Refining a minibinder against a polymer-forming cytoskeletal protein

The starting design is a 94-residue minibinder that lays its third strand alongside a strand of its target, a polymer-forming cytoskeletal protein. All structures and binding outcomes described here are computed, not measured.

Target sequence: MSEMTKTKNRTDGAPRDVGDVVSIVGPGMKVVGDCSSDGTIRIEGQVEGSVKAAKSVVIGKEGVVVGDVVTQDAIVAGRVNGSVSAESRVELQTTCRIQGDIRSRRIKLEEGGQVDGQLHMGGRGADKSVDAPKHGEKAPHKAPGAVQVN

Starting binder sequence: GQGYRYNLRLRRRIRRFFRRLVRSGPSLSEIRRRLREFALREFRKAFPNYELKELRVEISKDGKTVRAHVVFNFQDKKGEENELELILKIRENQ

Modelled complex:
């Protein structure tokens, strides 16, 4: 326990920055339910449910998420059926296949990565745009300027 | 309004144009220049209400693969910074 003895201040038991902690859903593993971490979650197996990581979510080439991903930075090489919301950045790698919407201020699209859905860019409205006035303001229920799926 | 939408046709149009440039055989510097001009026009069509702050285009070649790195840095009216990066790869011959 190299670090915990440093609780010299009990002000909180404030833990050290856990941003370097990586939780892994390994190959062959299947999770039905929600995954949550204050750090990074790496998905190499299957998750049916939400994946929320305060720092980042990395979905490996064989990883599959059926549900929503919420984080600061997302790197996707596998498959997502659902939304990906990353406040800072989304990187869609060559092998990725996403069915659903992506929300981020910064989006990188590698050659070959596929998205069947809309890309919504805008950092200020990330936490706000999820349930922004678009729902109550637009007659067609969704944003009428939605990108045509090809 | 609509939030900050990215039209997927933008990547497809830019990639298609890039492929034509690579196959027509101009120098890498000419490819870069023409691709930059085209990407600028396509960005303005797709995002007419956004302010483009910088457009970087870098072209490189590794063997027979020509790679383009196209980066749009832009702001909405609220001043929020946004970035769209496209990595495109076209083989010179098949």
């Amino acid at each position: 326990m190299s670090e915990m003895t440093k609780t010299k201040n009990r002000t909180d038991g404030a833990p050290r920055d856990v941003g370097d902690v990586v939780s892994i859903v390994g190959p062959g593993m299947k999770v039905v339910g929600d995954c949550s971490s204050d750090g990074t979650i790496r998905i190499e197996g299957q998750v049916e449910g939400s994946v929320k990581a305060a720092k980042s979510v990395v979905i490996g080439k064989e990883g599959v998420v059926v549900g929503d991903v919420v984080t600061q930075d997302a790197i996707v090489a596998g498959r997502v059926n659902g939304s990906v919301s990353a406040e800072s950045r989304v990187e869609l790698q060559t092998t990725c296949r996403i069915q659903g919407d992506i929300r981020s201020r910064r989006i990188k699209l590698e050659e070959g990565g596929q998205v069947d859905g809309q890309l919504h860019m805008g950092g200020r409205g990330a936490d706000k745009s999820v349930d922004a006035p678009k729902h109550g303001e637009k007659a067609p229920h969704k944003a009428p300027g939605a990108v045509q799926v090809n | 309004g609509q939030g900050y939408r990215y039209n997927l046709r933008l990547r497809r149009r830019i990639r298609r144009f890039f492929r034509r440039l690579v196959r027509s055989g101009p120098s890498l510097s000419e490819i870069r220049r023409r691709l930059r001009e085209f990407a600028l026009r396509e960005f303005r069509k797709a995002f007419p209400n956004y302010e483009l702050k910088e457009l970087r285009v870098e072209i490189s070649k590794d063997g027979k693969t020509v790679r383009a790195h196209v980066v749009f840095n832009f702001q909405d009216k609220k001043g929020e910074e946004n970035e769209l990066e496209l990595i495109l790869k076209i083989r010179e011959n098949q």

Binder residues Glu83, Glu85 and Ile87 make backbone hydrogen bonds along the target from Arg105 to Glu111. Beside this pairing, the binder's Phe74, Asn82 and Leu84 gather around target Met121, and its Arg11 and Leu86 rest against target Leu109. Salt bridges join binder Glu80, Glu83 and Arg15 to target Arg105, Arg106 and Glu111, respectively. Each step mutates the baseline, the best design so far, and is judged against it.

1. Asn7→Ile raises predicted affinity and becomes the baseline. Asn7, in the binder's first helix, has no steady contact with the target, whereas isoleucine lies against target Leu119 and Met121. A nonpolar side chain suits these hydrophobic neighbors, and covering them probably accounts for the gain. The pose also shifts: binder Arg11 trades a hydrogen bond to the backbone of target Gly113 for a salt bridge with target Glu111, and binder Leu84 leaves target Ile107.

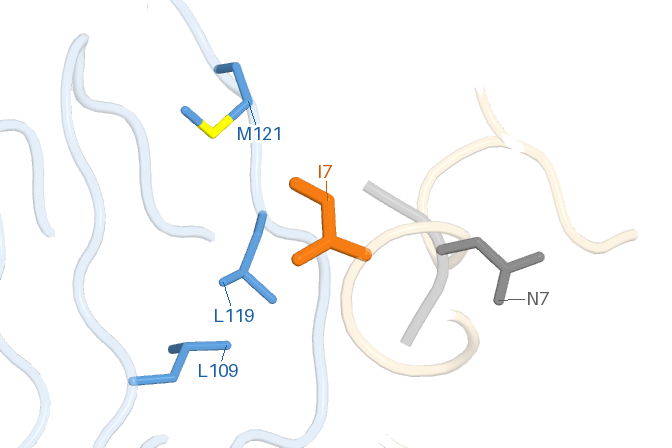
Asn7→Ile near target Leu109, Leu119 and Met121, with the old side chain in gray, the new one in orange and target residues in blue. In every panel, a dashed line is a polar contact in that particular model; the description keeps to bonds found in a majority of the models.

2. Arg11→Tyr scores below the baseline and is discarded. Both side chains reach from the first helix to target Leu109, but tyrosine offers target Glu111 a hydrogen bond where arginine forms a salt bridge. Losing positive charge beside this acidic residue may be the cost, as may the loss of the backbone hydrogen bond that binder Lys89 makes to it. A new salt bridge from binder Arg19 to the same glutamate, and the return of binder Leu84 to target Ile107, do not make up the difference.

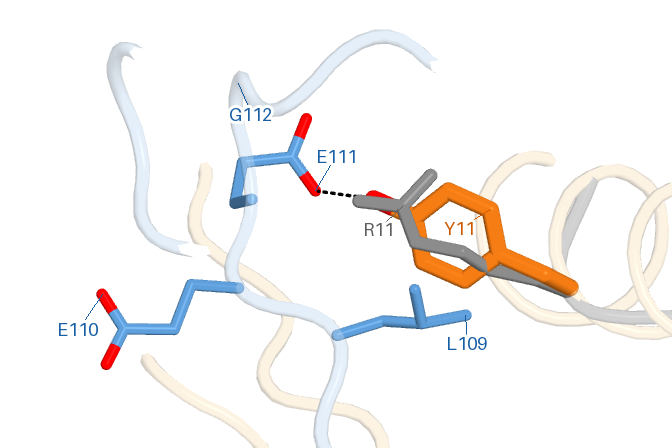
Arg11→Tyr beside target Leu109, Glu110, Glu111 and Gly112, with the old binder laid onto the new pose.

3. Arg11→Tyr/Lys89→Asp is predicted to impair binding, so neither mutation is kept. In a shifted pose, binder Tyr11 touches only target Leu109. Asp89, on the binder's third strand, stays against target Glu111 but lacks the backbone hydrogen bond, while binder Leu84 gains contact with target Ile107 and Met121. Removing positive charge and adding a carboxylate near a glutamate is plausibly unfavorable, although the aspartate's own share is uncertain because the tyrosine alone already scores lower.

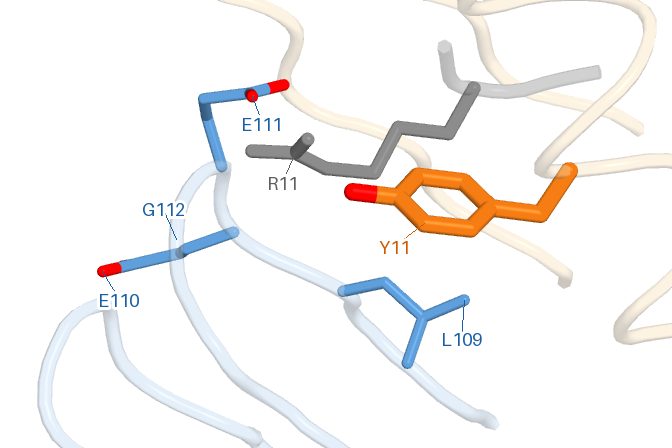
The Arg11→Tyr mutation of this pair, with target Leu109, Glu110, Glu111 and Gly112.

4. With Phe74→Tyr/Glu85→Arg, predicted affinity falls sharply, and the baseline stands. The variant cannot be placed reliably on the target, so only the old contacts offer clues. Phe74, on the binder's second strand, meets target Met121, where an added hydroxyl might be buried without a partner. Binder Glu85 lies against target Lys108, which could repel an arginine. Either mutation, or both, may be responsible.

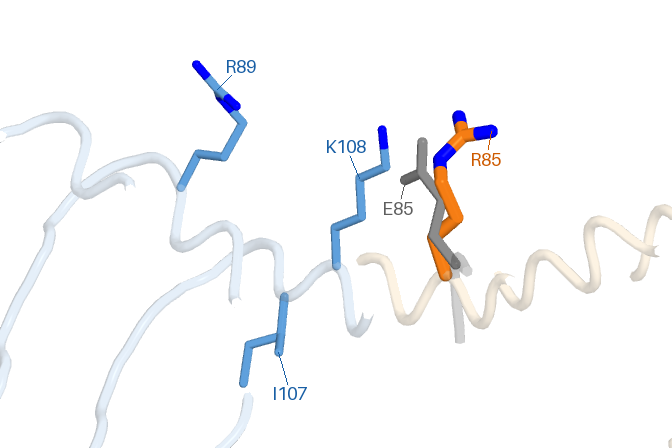
Glu85→Arg shown with target Arg89, Ile107 and Lys108.

5. The Glu85→Asn/Ile87→Ala variant is predicted to bind worse and is set aside. The pose moves, but both third-strand positions keep their backbone hydrogen bonds, and binder Asn85 still touches target Lys108. Binder Ile87 spans target Lys108 and Glu110, whereas alanine reaches only the glutamate. Less cover for the lysine's aliphatic stem may matter, as may the loss of a nearby negative charge, and this step cannot separate the two.

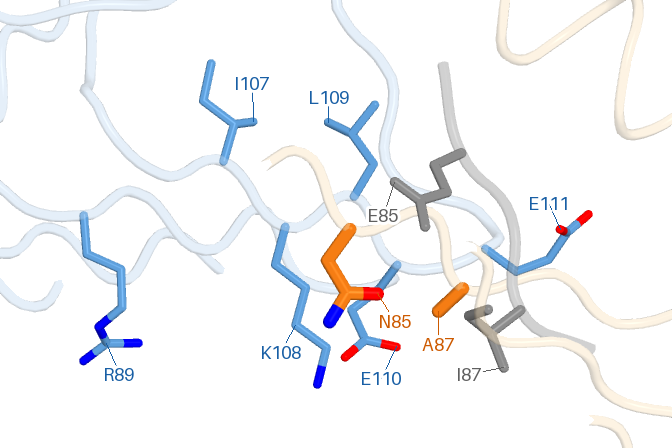
Glu85→Asn/Ile87→Ala opposite target Arg89 and the target stretch from Ile107 to Glu111.

6. Tyr4→Asn/Asn82→Leu is predicted to improve binding, and both mutations join Ile7 in the baseline. In the first helix, position 4 moves from target Gln118 to Leu119 while staying against target His120. On the third strand, Leu82 gives up the asparagine's hydrogen bond to the backbone of target Gly122, but keeps contact with target Met121 and adds target Arg105. Leucine plausibly extends the hydrophobic cluster around the methionine, though neither mutation is tested alone. Elsewhere, binder Glu80 settles against target Arg105 and hydrogen-bonds to the backbone of target Gly123, while binder Arg11 loses its salt bridge with target Glu111.

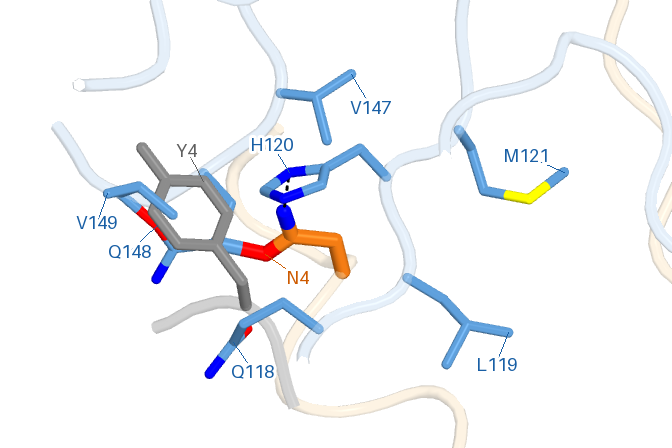
Tyr4→Asn near target Gln118, Leu119, His120 and Met121, with the old binder laid onto the new pose.

7. Gln2→Tyr leaves predicted affinity about the same and is not adopted. This position lies in the loop before the binder's first helix, and neither the baseline's glutamine nor the tyrosine holds a lasting contact with the target. An aromatic ring presumably adds little without a surface to settle on.

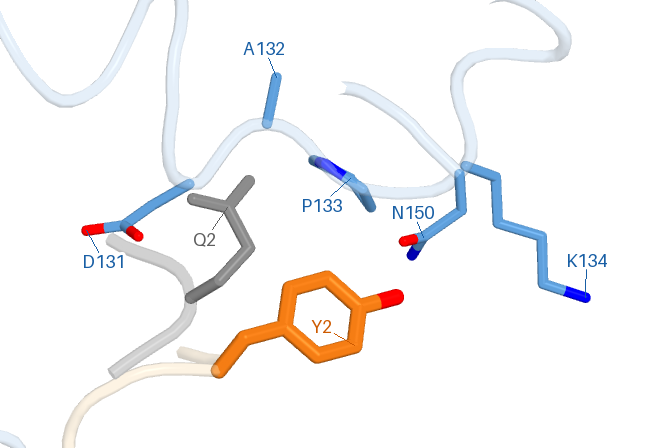
Gln2→Tyr with target Asp131, Ala132, Pro133, Lys134 and Asn150, the old binder laid onto the new pose.

8. Phe74→Asp/Glu83→Leu scores far below the baseline and is dropped. No dependable pose emerges for the variant. In the baseline, binder Phe74 touches target Met121, and binder Glu83 lies against target Arg106 while pairing with the target backbone. Aspartate would put a charge into a hydrophobic cluster, and leucine would remove one from beside an arginine. As in step 4, a large loss accompanies replacement of Phe74, which suggests that the ring matters, but each time a second mutation clouds the inference.

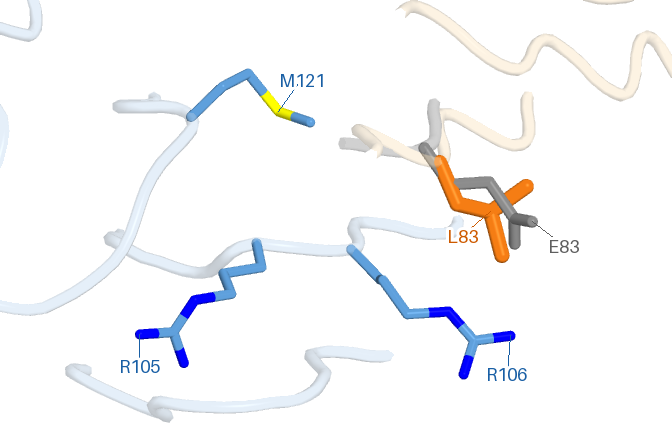
Glu83→Leu beside target Arg105, Arg106 and Met121, with the variant laid onto the earlier design's pose.

9. Ile87→Val/Leu88→Met scores roughly level with the baseline, which is retained. In a shifted pose, binder Val87 keeps the backbone pairing and the contact with target Glu110, but no longer reaches target Lys108. Binder position 88 only grazes target Glu111 with either side chain. The lysine contact thus seems dispensable here, so its loss may not explain step 5. Valine, unlike alanine, retains the β-branching that favors a strand.

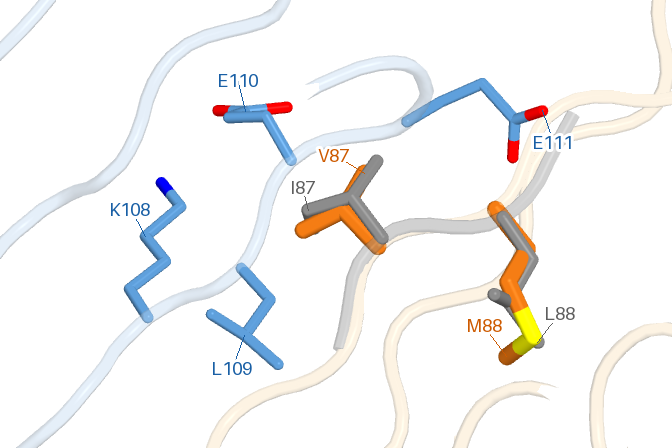
Ile87→Val/Leu88→Met alongside target Lys108, Leu109, Glu110 and Glu111.

10. After Arg15→Asn/Ile87→His, predicted affinity falls, and the pair is rejected. Arg15 reaches from the binder's first helix to form a salt bridge with target Glu111, while the shorter, neutral asparagine finds no stable partner. The pose shifts, and binder Lys89 loses its backbone hydrogen bond to that glutamate. Binder His87 preserves the isoleucine's contacts, so the lost salt bridge is the likelier cause, though a cost from histidine cannot be excluded.

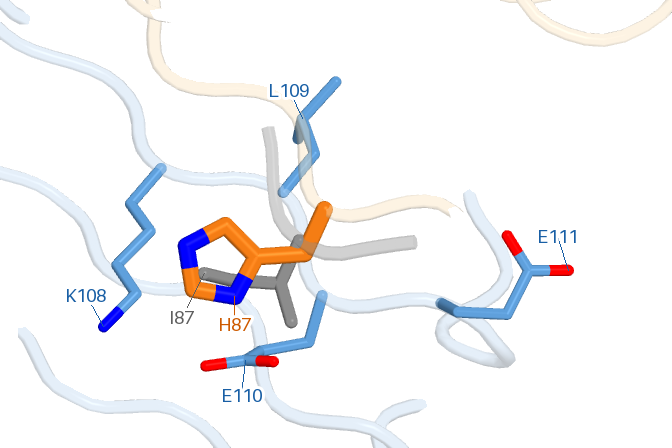
Ile87→His alongside target Lys108, Leu109, Glu110 and Glu111.

11. Arg5→Lys makes no appreciable difference to predicted binding, and the arginine stays. In the baseline this first-helix residue has no persistent contact, and lysine merely brushes target Leu119 as the pose shifts. A swap that conserves charge at the margin of the interface would be expected to matter little.

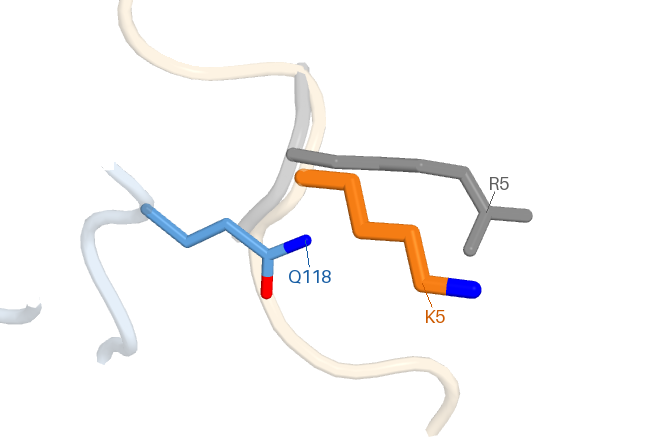
Arg5→Lys near target Gln118, with the old binder laid onto the new pose.

12. The Glu85→Ala variant is predicted to bind about as well as the baseline and is not carried forward. Binder Glu85 now forms a salt bridge with target Lys108 in the baseline. Alanine gives this up, yet in an adjusted pose it still touches the lysine and keeps the backbone hydrogen bonds to target Ile107 and Leu109. The salt bridge apparently contributes little, as is common for ion pairs that compete with water.

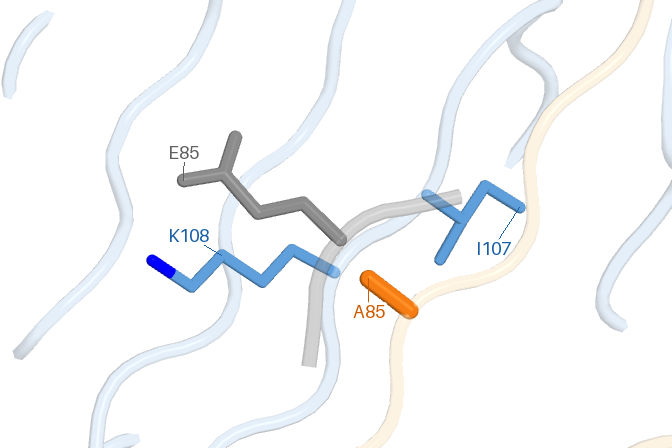
Glu85→Ala opposite target Ile107 and Lys108.

13. Glu85→Val scores on a par with the baseline, so glutamate remains. Valine keeps the backbone pairing and the contact with target Lys108, without the salt bridge. The pose shifts and binder Phe47 comes against target Met121, with no net benefit. Together with step 12, this suggests that position 85 works mainly through its backbone.

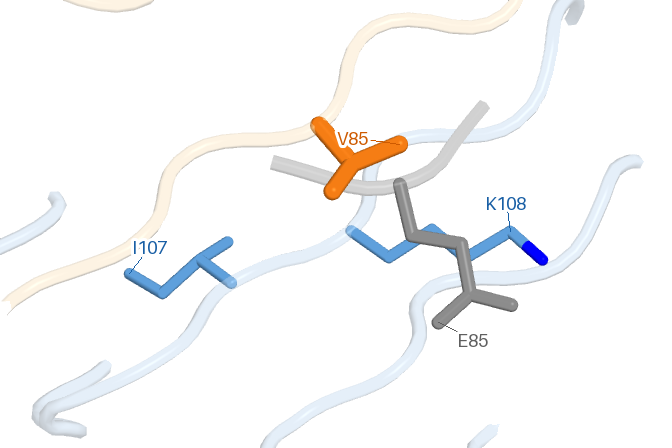
Glu85→Val opposite target Ile107 and Lys108.

14. With Asn4→His/Glu83→Val, predicted affinity holds roughly steady, and the baseline is unchanged. As the pose moves, binder His4 touches target Gln118 in place of Leu119 and His120. Binder Val83 maintains the backbone bonds to target Arg105 and Ile107 and still lies against target Arg106. Unless the two effects cancel, both positions are tolerant, which adds to the suspicion that Phe74→Asp drives the loss in step 8.

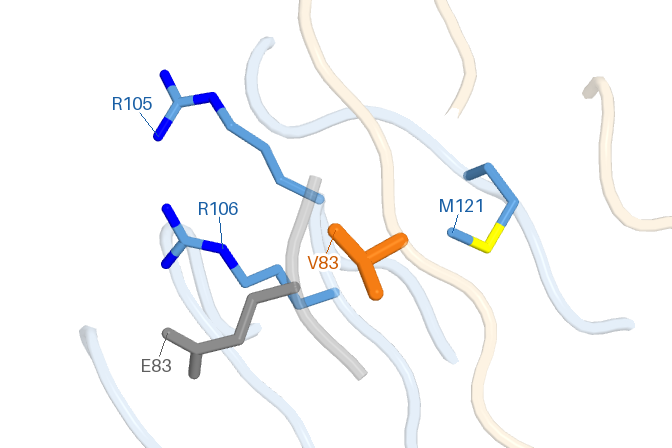
Glu83→Val with target Arg105, Arg106 and Met121.

15. Glu81→Lys is predicted to be about neutral for binding and is not kept. Either side chain at this third-strand position makes only glancing contact with target Arg105, which may be why reversing the charge is tolerated. Binder Asn4 loses its contact with target Leu119 at no evident cost.

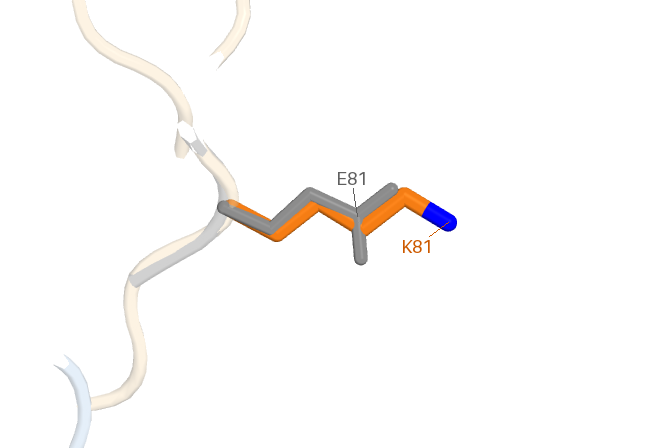
Glu81→Lys with the old binder laid onto the new pose and no target residue close enough to draw.

The best design is the baseline set in step 6, carrying Tyr4→Asn/Asn7→Ile/Asn82→Leu. It is predicted to bind far better than the starting design, and its interface is modelled with confidence.

Final binder sequence: GQGNRYILRLRRRIRRFFRRLVRSGPSLSEIRRRLREFALREFRKAFPNYELKELRVEISKDGKTVRAHVVFNFQDKKGEELELELILKIRENQ

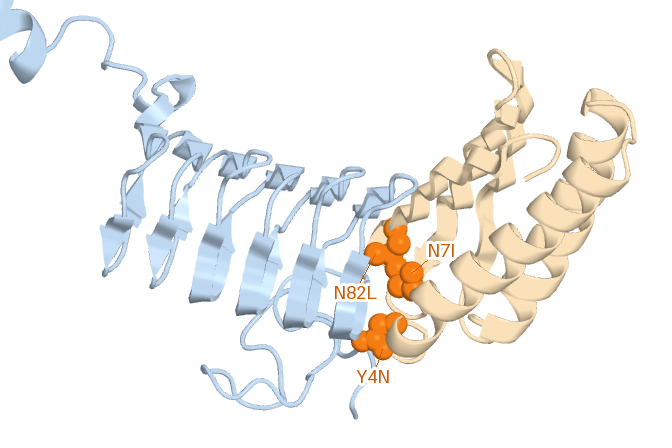
The final complex, with the target in pale blue, the binder in pale orange and the side chains that differ from the start as orange spheres.

The predictions favor a binder that pairs a strand with target Arg105 to Glu111 through the backbone of its positions 83, 85 and 87. The side chains there have some freedom: alanine or valine serves at 85, and valine is tolerated at 83 and at 87 within double mutants. Beside the strand, the predictions favor nonpolar cover for target Leu119 and Met121. Binder Ile7 gives the clearest evidence, while support for Leu82 and Phe74 comes from paired mutations. Near target Leu109 and Glu111, long, positively charged side chains appear to be preferred, with arginine scoring above tyrosine at binder position 11 and Arg15 probably contributing as well.

The changes to avoid, on these predictions, are those that strip positive charge from around target Glu111 or put polar groups in place of binder Phe74. Arginine or asparagine at binder position 85, and alanine or histidine at 87, also deserve caution, although each appears only as part of a lower-scoring pair. The mutations tried at the binder's peripheral positions 2, 5 and 81 offer no clear predicted gain.